# Editing a minibinder against histidinol phosphate phosphatase

The target is histidinol phosphate phosphatase from Alphaproteobacteria, or possibly one domain of it: MRKPDLDAMAFDDLWLLHEEVTRILSEKITTEKLELEKRLAQLAPAGRSEPRARRPYRKAPPKYFNPVEPSETWSGRGRQPRWLVAALQSGHKIEEFQIGAGDKEAEGSA

The starting binder has 65 residues: HPSDSDKIDEMISLISFNMEINIKLLRILKKRGGKKDRERMKELRKNLVILSELFEVYIARRALQ

The predicted pose of the binder on its target:
Amino acid sequence: MRKPDLDAMAFDDLWLLHEEVTRILSEKITTEKLELEKRLAQLAPAGRSEPRARRPYRKAPPKYFNPVEPSETWSGRGRQPRWLVAALQSGHKIEEFQIGAGDKEAEGSA
Amino acid sequence: HPSDSDKIDEMISLISFNMEINIKLLRILKKRGGKKDRERMKELRKNLVILSELFEVYIARRALQ
Repeated sequence: MRKPDLDAMAFDDLWLLHEEVTRILSEKITTEKLELEKRLAQLAPAGRSEPRARRPYRKAPPKYFNPVEPSETWSGRGRQPRWLVAALQSGHKIEEFQIGAGDKEAEGSA
Repeated sequence: HPSDSDKIDEMISLISFNMEINIKLLRILKKRGGKKDRERMKELRKNLVILSELFEVYIARRALQ
């Protein structure tokens, strides 16, 4: 599989890639939404409206990520995940795993 | 022949890939420190929250398969 060169991409190329993948995800999610709405219409003899999302928003954005598996993230709150504990025990620094979203908070602008 | 399980795995892979791209873009913009990049960084941070939530949804769906 070929994705090891993200670090070699120019910023503008990486930004265009980001937009393309976001577009693909949005299309796939929209298709799934429409399919679910069709199924709901078939089930809803009681005249129910759209289902309610209970929790569409997380409280804290991820601040750290696992470079081996980037979807393994941690918000910086609560207990440290096992992948991070192991990395710190191996002598790595927590800054190595920082996403950058938390840096704005570290500025201390107030 | 994408089954429902294959579609879920495909989504997980796409979400993870896009999270990686957003993280790398944030790191580049943080290093540049430009005031013009403030809006882009806000967008990327918003995207990561959304992508993280989507990732959890699809992981949970896969576990039900």

The site lies mainly on helices near the target's N-terminus. Target residues Leu6, Phe11, Leu14, Trp15, Leu17, Val21, Leu25 and Ile29 form a hydrophobic strip, with polar His18 and Thr22 midway along it and charged Lys3, Asp7, Lys28 and Glu32 toward its ends. The binder lays its first helix along this strip, with its second alongside.

All structures and binding outcomes here come from computation, and none from measurement. Each variant is built on, and compared with, the best design so far, called the parent sequence. Edits always refer to the binder.

## Variant 1: L25Y, L29I and E56R

In the binder's first helix, Leu25 nestles among target Phe11, Leu14, Trp15 and His18, and Leu29 also touches Phe11. In the second, Glu56 pairs with target Arg58. With L25Y, L29I and E56R, the variant ranks far lower.

No reliable pose emerges, so its contacts are unknown. One plausible cause is that tyrosine is too large and polar for the leucine's place.

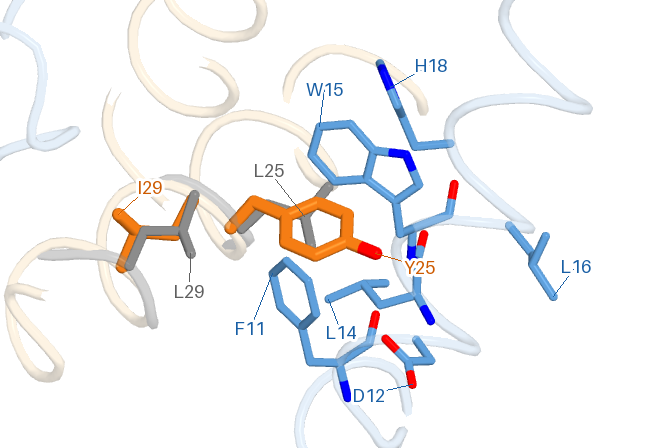
L25Y and L29I overlaid on the parent's pose near target Phe11, Leu14, Trp15 and His18, with old side chains gray, new ones orange and target residues blue. The close-ups each come from a single predicted structure, whose polar contacts are dashed; the text follows the consensus of the predictions, so the two can differ.

## Variant 2: I15W and R45Y

I15W enlarges a first-helix residue that rests on target Leu25, while R45Y replaces a second-helix arginine with no lasting contact. The modelled interaction gets weaker.

The binder shifts: its Trp15 only grazes target Leu25, its Tyr45 meets target Pro70, and its Tyr58 loses a hydrogen bond to target Glu32. The added bulk may unseat the helices, at a cost that new contacts with target Glu32 and Leu36 do not repay.

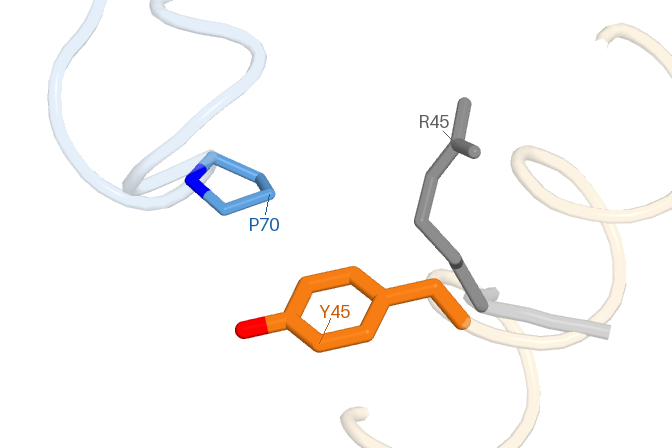
R45Y beside target Pro70, with the parent overlaid on the new pose.

## Variant 3: E10D and F55H

Binder Glu10 forms a salt bridge with target Lys28, and binder Phe55 lies against target Ser71. E10D and F55H leave the ranking about the same.

The shorter aspartate loses the bridge, while binder His55 and Ser16 both hydrogen-bond to target Ser71. These changes may cancel, or each may matter little.

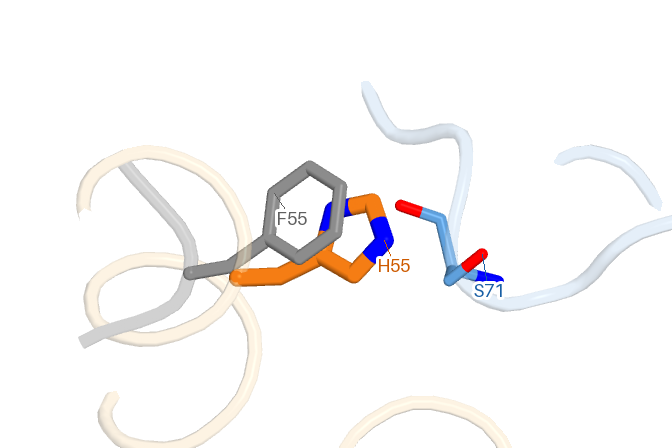
F55H next to target Ser71.

## Variant 4: K24G, E53Q and F55D

K24G removes a side chain that touches target Leu6 and pairs with Asp7. E53Q alters a faint contact with target Tyr57, and F55D replaces the ring against target Ser71. Predicted binding is essentially unchanged.

In a shifted pose, binder Gly24 scarcely reaches target Leu14, and neither of the other new residues holds a contact. The lost interactions seem dispensable.

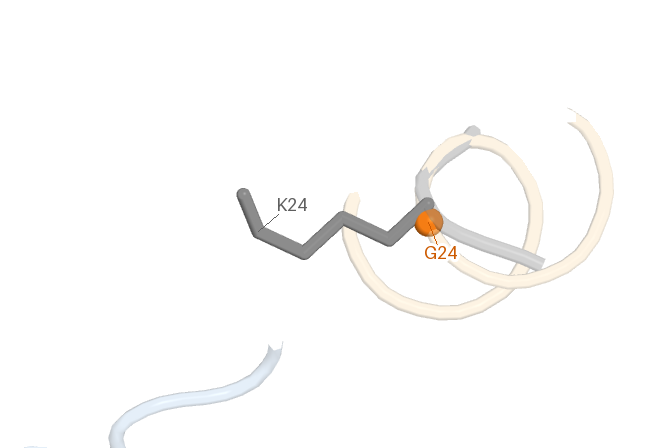
K24G, with the parent overlaid on the new pose and no target residue close enough to draw.

## Variant 5: K24Q and E56R

Binder Lys24 lies on target Leu6 and bridges to Asp7, while binder Glu56 bridges to target Arg58. K24Q removes one charge and E56R reverses the other. This variant is predicted to bind better and becomes the parent sequence.

The pose shifts, with binder Gln24 against target Leu6 and Leu14 and binder Arg56 making no steady contact. A neutral side chain may suit the edge of the hydrophobic strip, although neither edit is tested alone.

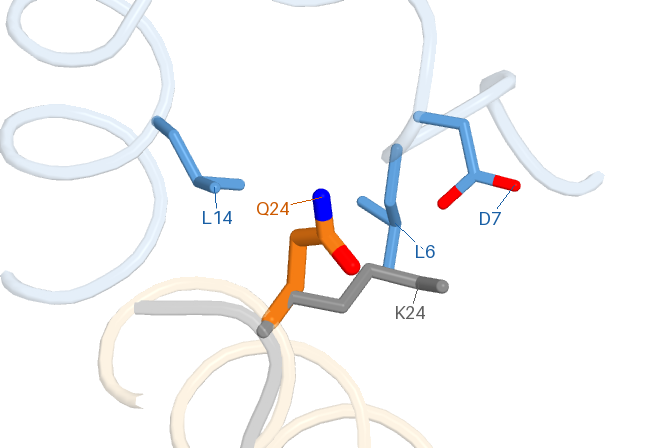
K24Q among target Leu6, Asp7 and Leu14.

## Variant 6: K42R and I50V

K42R and I50V are conservative edits to second-helix residues that have no regular partner on the target. The variant ranks level with the parent sequence. The new residues find no partner either, which probably explains the tie.

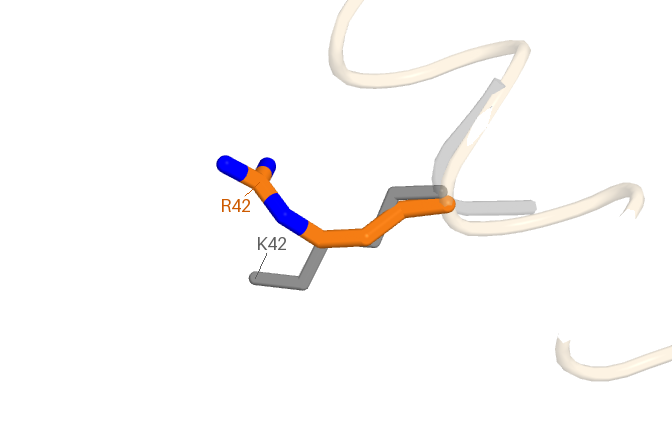
K42R, with no target residue near enough to show.

## Variant 7: L14I and V57D

L14I moves the branch point of a side chain resting on target Leu25 and Lys28, and V57D adds a charge at a position without lasting contact. The modelled interaction holds steady.

Binder Ile14 keeps both partners and Asp57 gains none, though binder Met11 loses touch with target Ile29. Isoleucine appears to be an adequate substitute here.

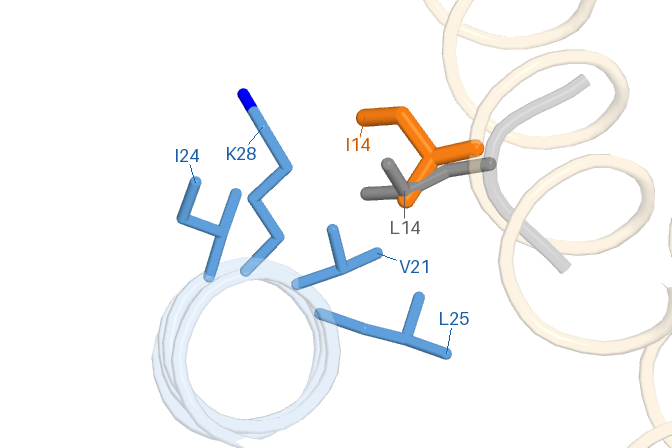
L14I with target Val21, Ile24, Leu25 and Lys28.

## Variant 8: E10D and K42R

E10D shortens the acid paired with target Lys28, this time alongside K42R, away from the contacts. The pair is expected neither to help nor to hurt.

The salt bridge disappears again, and binder Leu14 picks up target Ile24. Together with variant 3, this suggests that the bridge contributes little, as is common for charge pairs exposed to water.

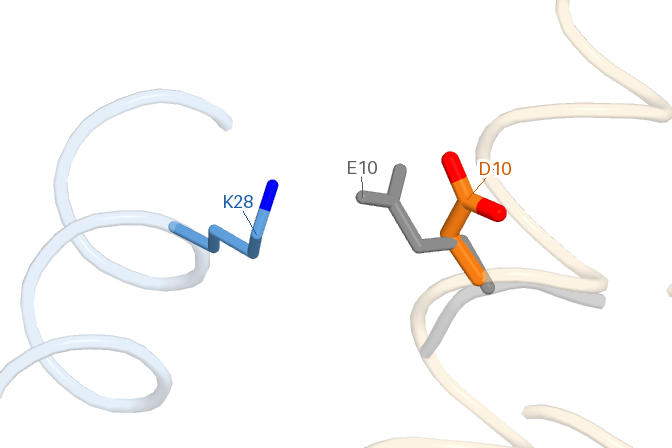
E10D beside target Lys28.

## Variant 9: Q24Y and R40Y

Binder Gln24 touches target Leu6 and Leu14, and binder Arg40 lies against target Phe11 and Trp15. With Q24Y and R40Y, the variant underperforms in silico.

Binder Tyr24 keeps its neighbors and adds target Asp7, while binder Tyr40 retains only target Trp15. Rigid rings may fit less well than the flexible chains they replace, but either edit could be responsible.

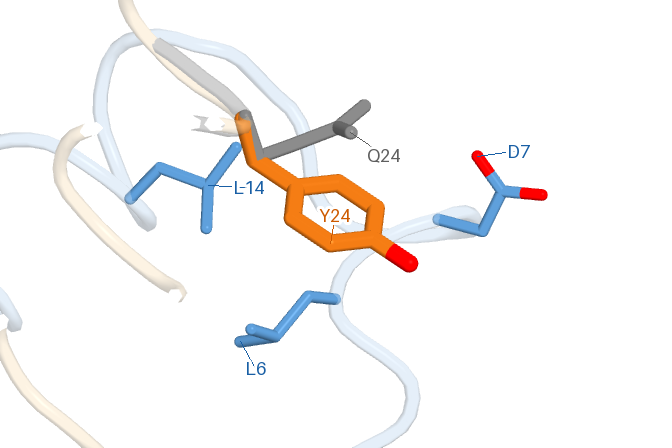
Q24Y near target Leu6, Asp7 and Leu14, with the parent overlaid on the new pose.

## Variant 10: L14I, I21L and L25R

L14I returns beside target Leu25 and Lys28. I21L reshapes a residue surrounded by target Leu6, Leu14, Leu17, His18 and Val21, and L25R replaces the leucine at target Phe11 and Trp15. Predicted binding is far worse.

The binder cannot be placed with confidence. Since L14I is tolerated in variant 7, suspicion falls on the other edits, especially the arginine, because burying a charge among hydrophobic groups is costly.

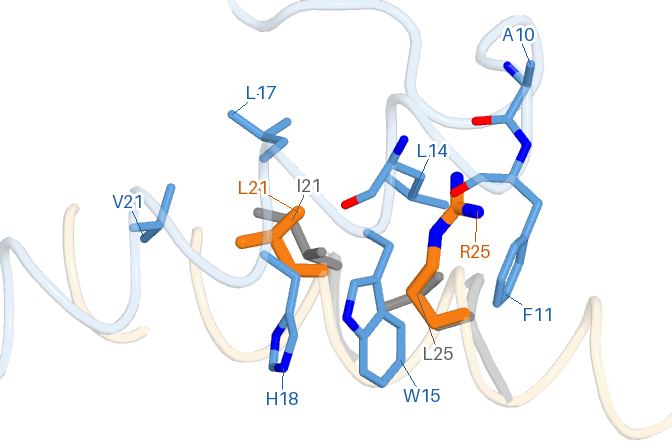
I21L and L25R overlaid on the parent's pose near target Phe11, Leu14, Trp15, Leu17, His18 and Val21.

## Variant 11: E20D, L25W and R61Y

E20D and R61Y alter the salt-bridge partners of target Lys3 and Glu32, respectively, while L25W enlarges the leucine at target Phe11 and Trp15. The modelled interaction gets much weaker.

The binder adopts a different pose. Its Trp25 keeps the leucine's neighbors, but its Asp20 only brushes target Pro70 and its Tyr61 moves to target Leu36, Glu37 and Leu40. Accommodating tryptophan may displace the binder, though the lost bridges could also matter.

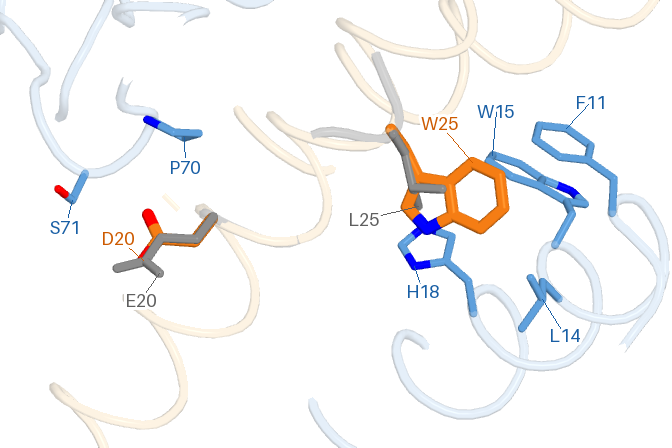
L25W and E20D with target Phe11, Leu14, Trp15, His18 and Pro70, the parent overlaid on the new pose.

## Variant 12: L14M and Y58I

Binder Leu14 sits on target Leu25 and Lys28, and binder Tyr58 hydrogen-bonds to target Glu32. Together, L14M and Y58I are expected to hurt greatly.

Binder Met14 now touches target Ile24 and Lys28, while binder Ile58 has no stable contact. Isoleucine lacks tyrosine's reach and hydroxyl, a likely cause, although the altered packing at position 14 may contribute.

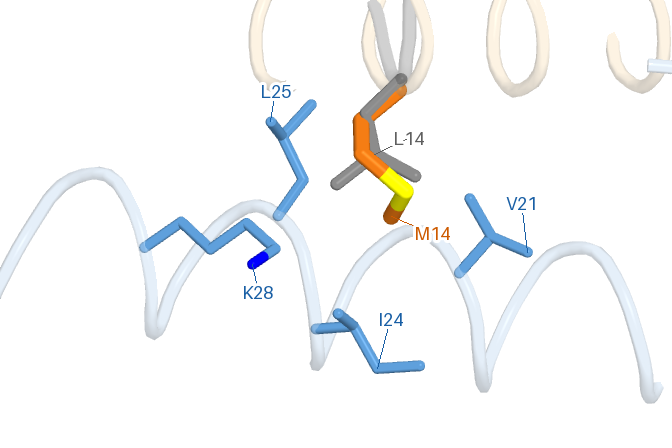
L14M near target Val21, Ile24, Leu25 and Lys28, with the parent overlaid on the new pose.

## Variant 13: E20R and E53I

E20R reverses the charge facing target Lys3, and E53I replaces an acid with no steady partner. The ranking hardly moves.

Binder Arg20 gives up the bridge and leans on target Leu6, while binder Ile53 stays unengaged. This peripheral charge pair also looks replaceable.

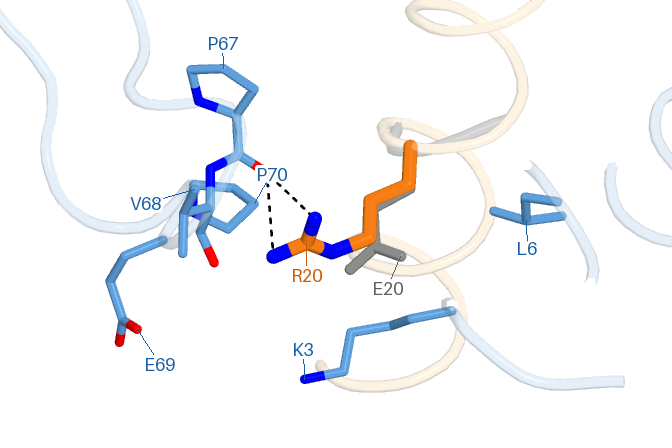
E20R near target Lys3, Leu6 and Pro70, with the parent overlaid on the new pose.

## Variant 14: L14I, N18L and V57D

Binder Asn18, midway along the first helix, touches target Val21 and Leu25 and hydrogen-bonds to Thr22. N18L comes with L14I, beside target Leu25 and Lys28, and V57D, outside the contacts. The variant outperforms the parent sequence in silico and replaces it, carrying all three edits forward.

Binder Leu18 packs against target His18, Val21 and Thr22, and binder Leu44 now also reaches that histidine. Contacts at binder positions 14 and 57 are unchanged. Because the other two edits make no difference in variant 7, the gain points to N18L. Leucine probably extends the hydrophobic face and avoids the cost of stripping water from an amide.

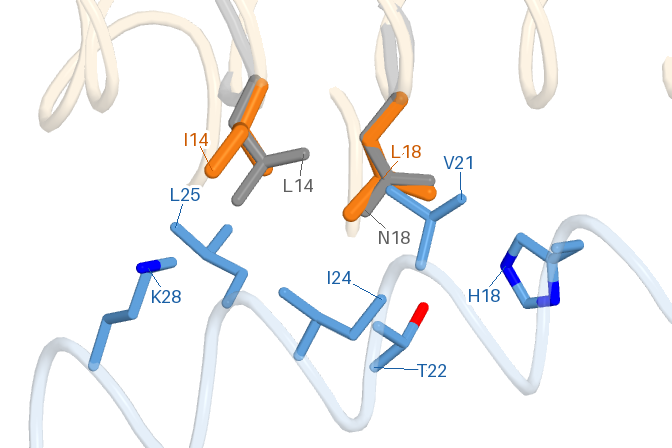
N18L and L14I with target His18, Val21, Thr22, Ile24, Leu25 and Lys28.

## Variant 15: K7R, K30R and N47Q

K7R and K30R replace first-helix lysines without lasting contacts, and N47Q lengthens an amide that hydrogen-bonds to target His18. Predicted binding stays about the same.

Binder Gln47 bonds to both target His18 and Thr22. Binder Arg7 skims target Glu35, binder Arg30 stays free, and binder Arg40 picks up target Phe11. The added hydrogen bond may merely replace one to water.

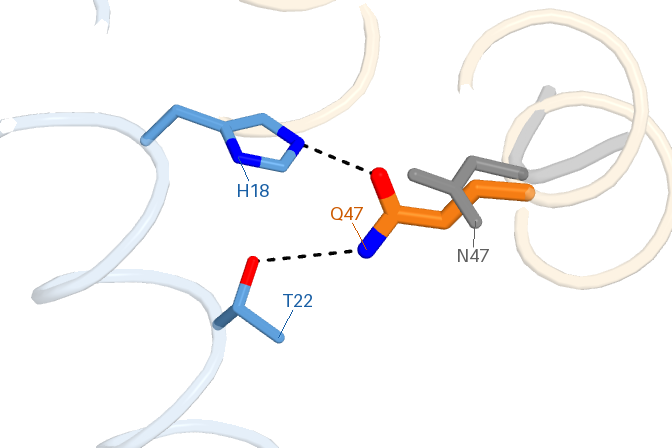
N47Q beside target His18 and Thr22.

## Variant 16: D4E, I50V and E53L

D4E in the first helix, with I50V and E53L in the second, changes residues that do not consistently meet the target. The variant performs much like the parent sequence in silico. Its new side chains also stay unengaged, so the interface is probably little affected.

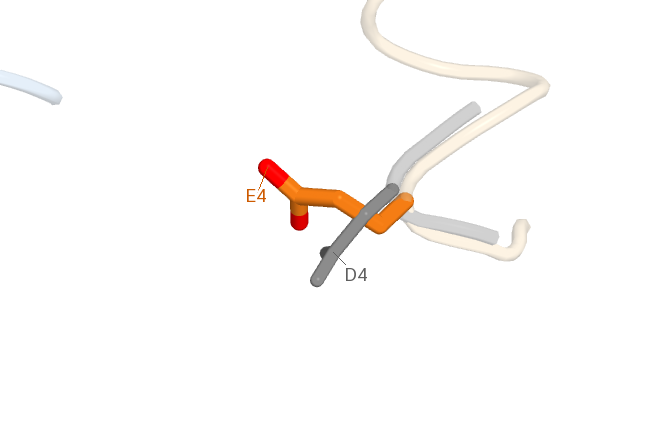
D4E, with no target residue within drawing range.

## Variant 17: I21V and R32I

I21V trims a carbon from the residue enclosed by target Leu6, Leu14, Leu17, His18 and Val21. R32I replaces an arginine that just reaches target Phe11. The result ranks far lower.

No dependable pose is found. Valine may leave a cavity at the center of the interface, though an effect of R32I cannot be excluded.

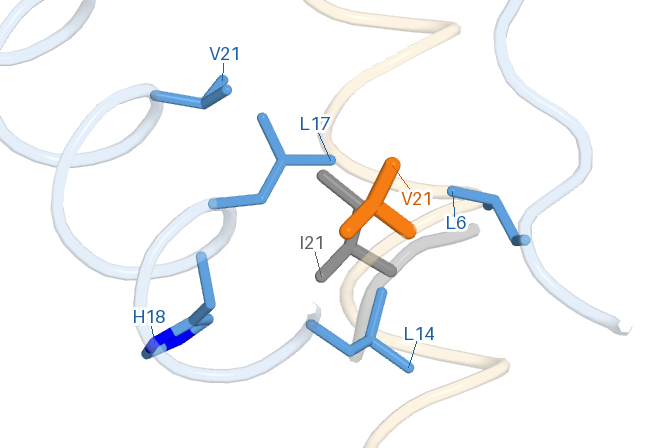
I21V overlaid on the parent's pose among target Leu6, Leu14, Leu17, His18 and Val21.

## Variant 18: K7R, I50V and E53L

K7R, I50V and E53L recombine earlier edits at positions lacking steady contacts. The modelled interaction is about as strong as before. None of the replacements engages the target, consistent with these positions being tolerant.

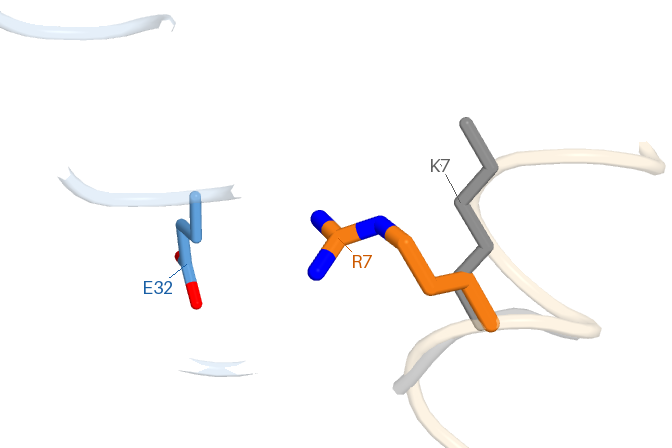
K7R with target Glu32.

## Variant 19: L18I and Y58F

L18I reshapes the residue on target His18, Val21 and Thr22, and Y58F removes the hydroxyl bonded to target Glu32. This variant is predicted to bind worse.

Binder Ile18 contacts target Val21 and Leu25, while binder Phe58 hardly reaches target Glu32. Binder Ile21 and Leu44 also lose target Val21 and His18, respectively. Looser central packing, the missing hydrogen bond or both could explain the drop.

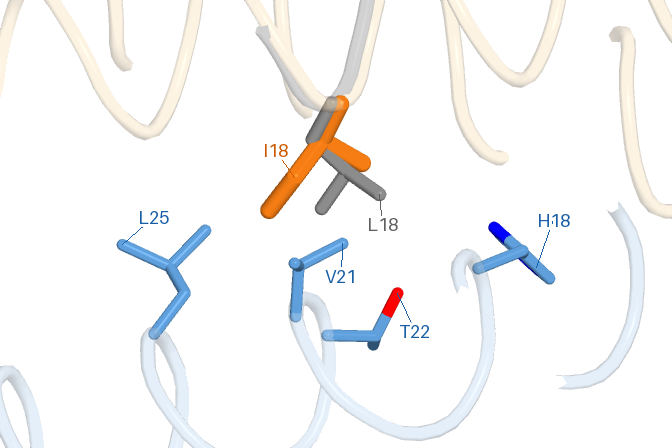
L18I among target His18, Val21, Thr22 and Leu25.

## The final design

The best design is variant 14, which carries L14I, N18L, K24Q, E56R and V57D. It ranks far higher than the starting binder, and its interface is predicted with confidence.

Its sequence is: HPSDSDKIDEMISIISFLMEINIQLLRILKKRGGKKDRERMKELRKNLVILSELFRDYIARRALQ

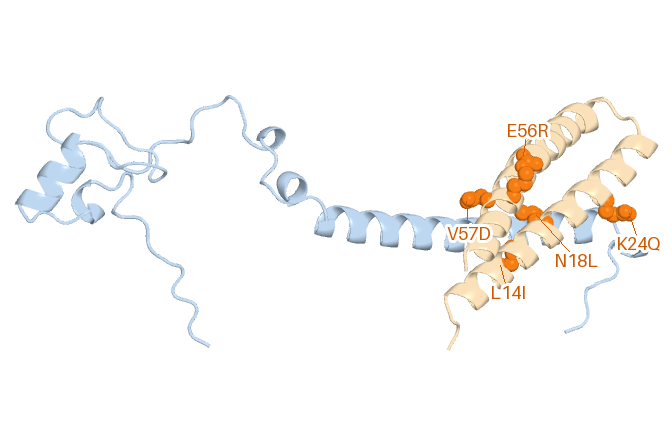
The final complex, with the target pale blue, the binder pale orange and side chains that differ from the start as orange spheres.

## What this target wants from a binder

The predictions favor a closely fitted aliphatic face on the first helix. Binder Leu18, Ile21 and Leu25 form its center, covering the target from Phe11 and Trp15 to Val21 and Thr22. Leucine at position 18 has the clearest support, as the other preferences rest on combined edits. On the flanks, binder position 14 accepts leucine or isoleucine, and glutamine at 24 is favored together with arginine at 56.

On the second helix, the predictions favor keeping Tyr58, whose hydroxyl reaches target Glu32. By contrast, the salt bridges from binder positions 10, 20, 24 and 56 appear expendable, and edits confined to positions outside the interface bring no predicted gain.

The edits to avoid are those found in lower-ranking variants, chiefly aromatic or charged residues at binder position 25, even small changes of shape at 21, isoleucine at 18, large rings at 15, 24 or 40, and loss of the tyrosine at 58.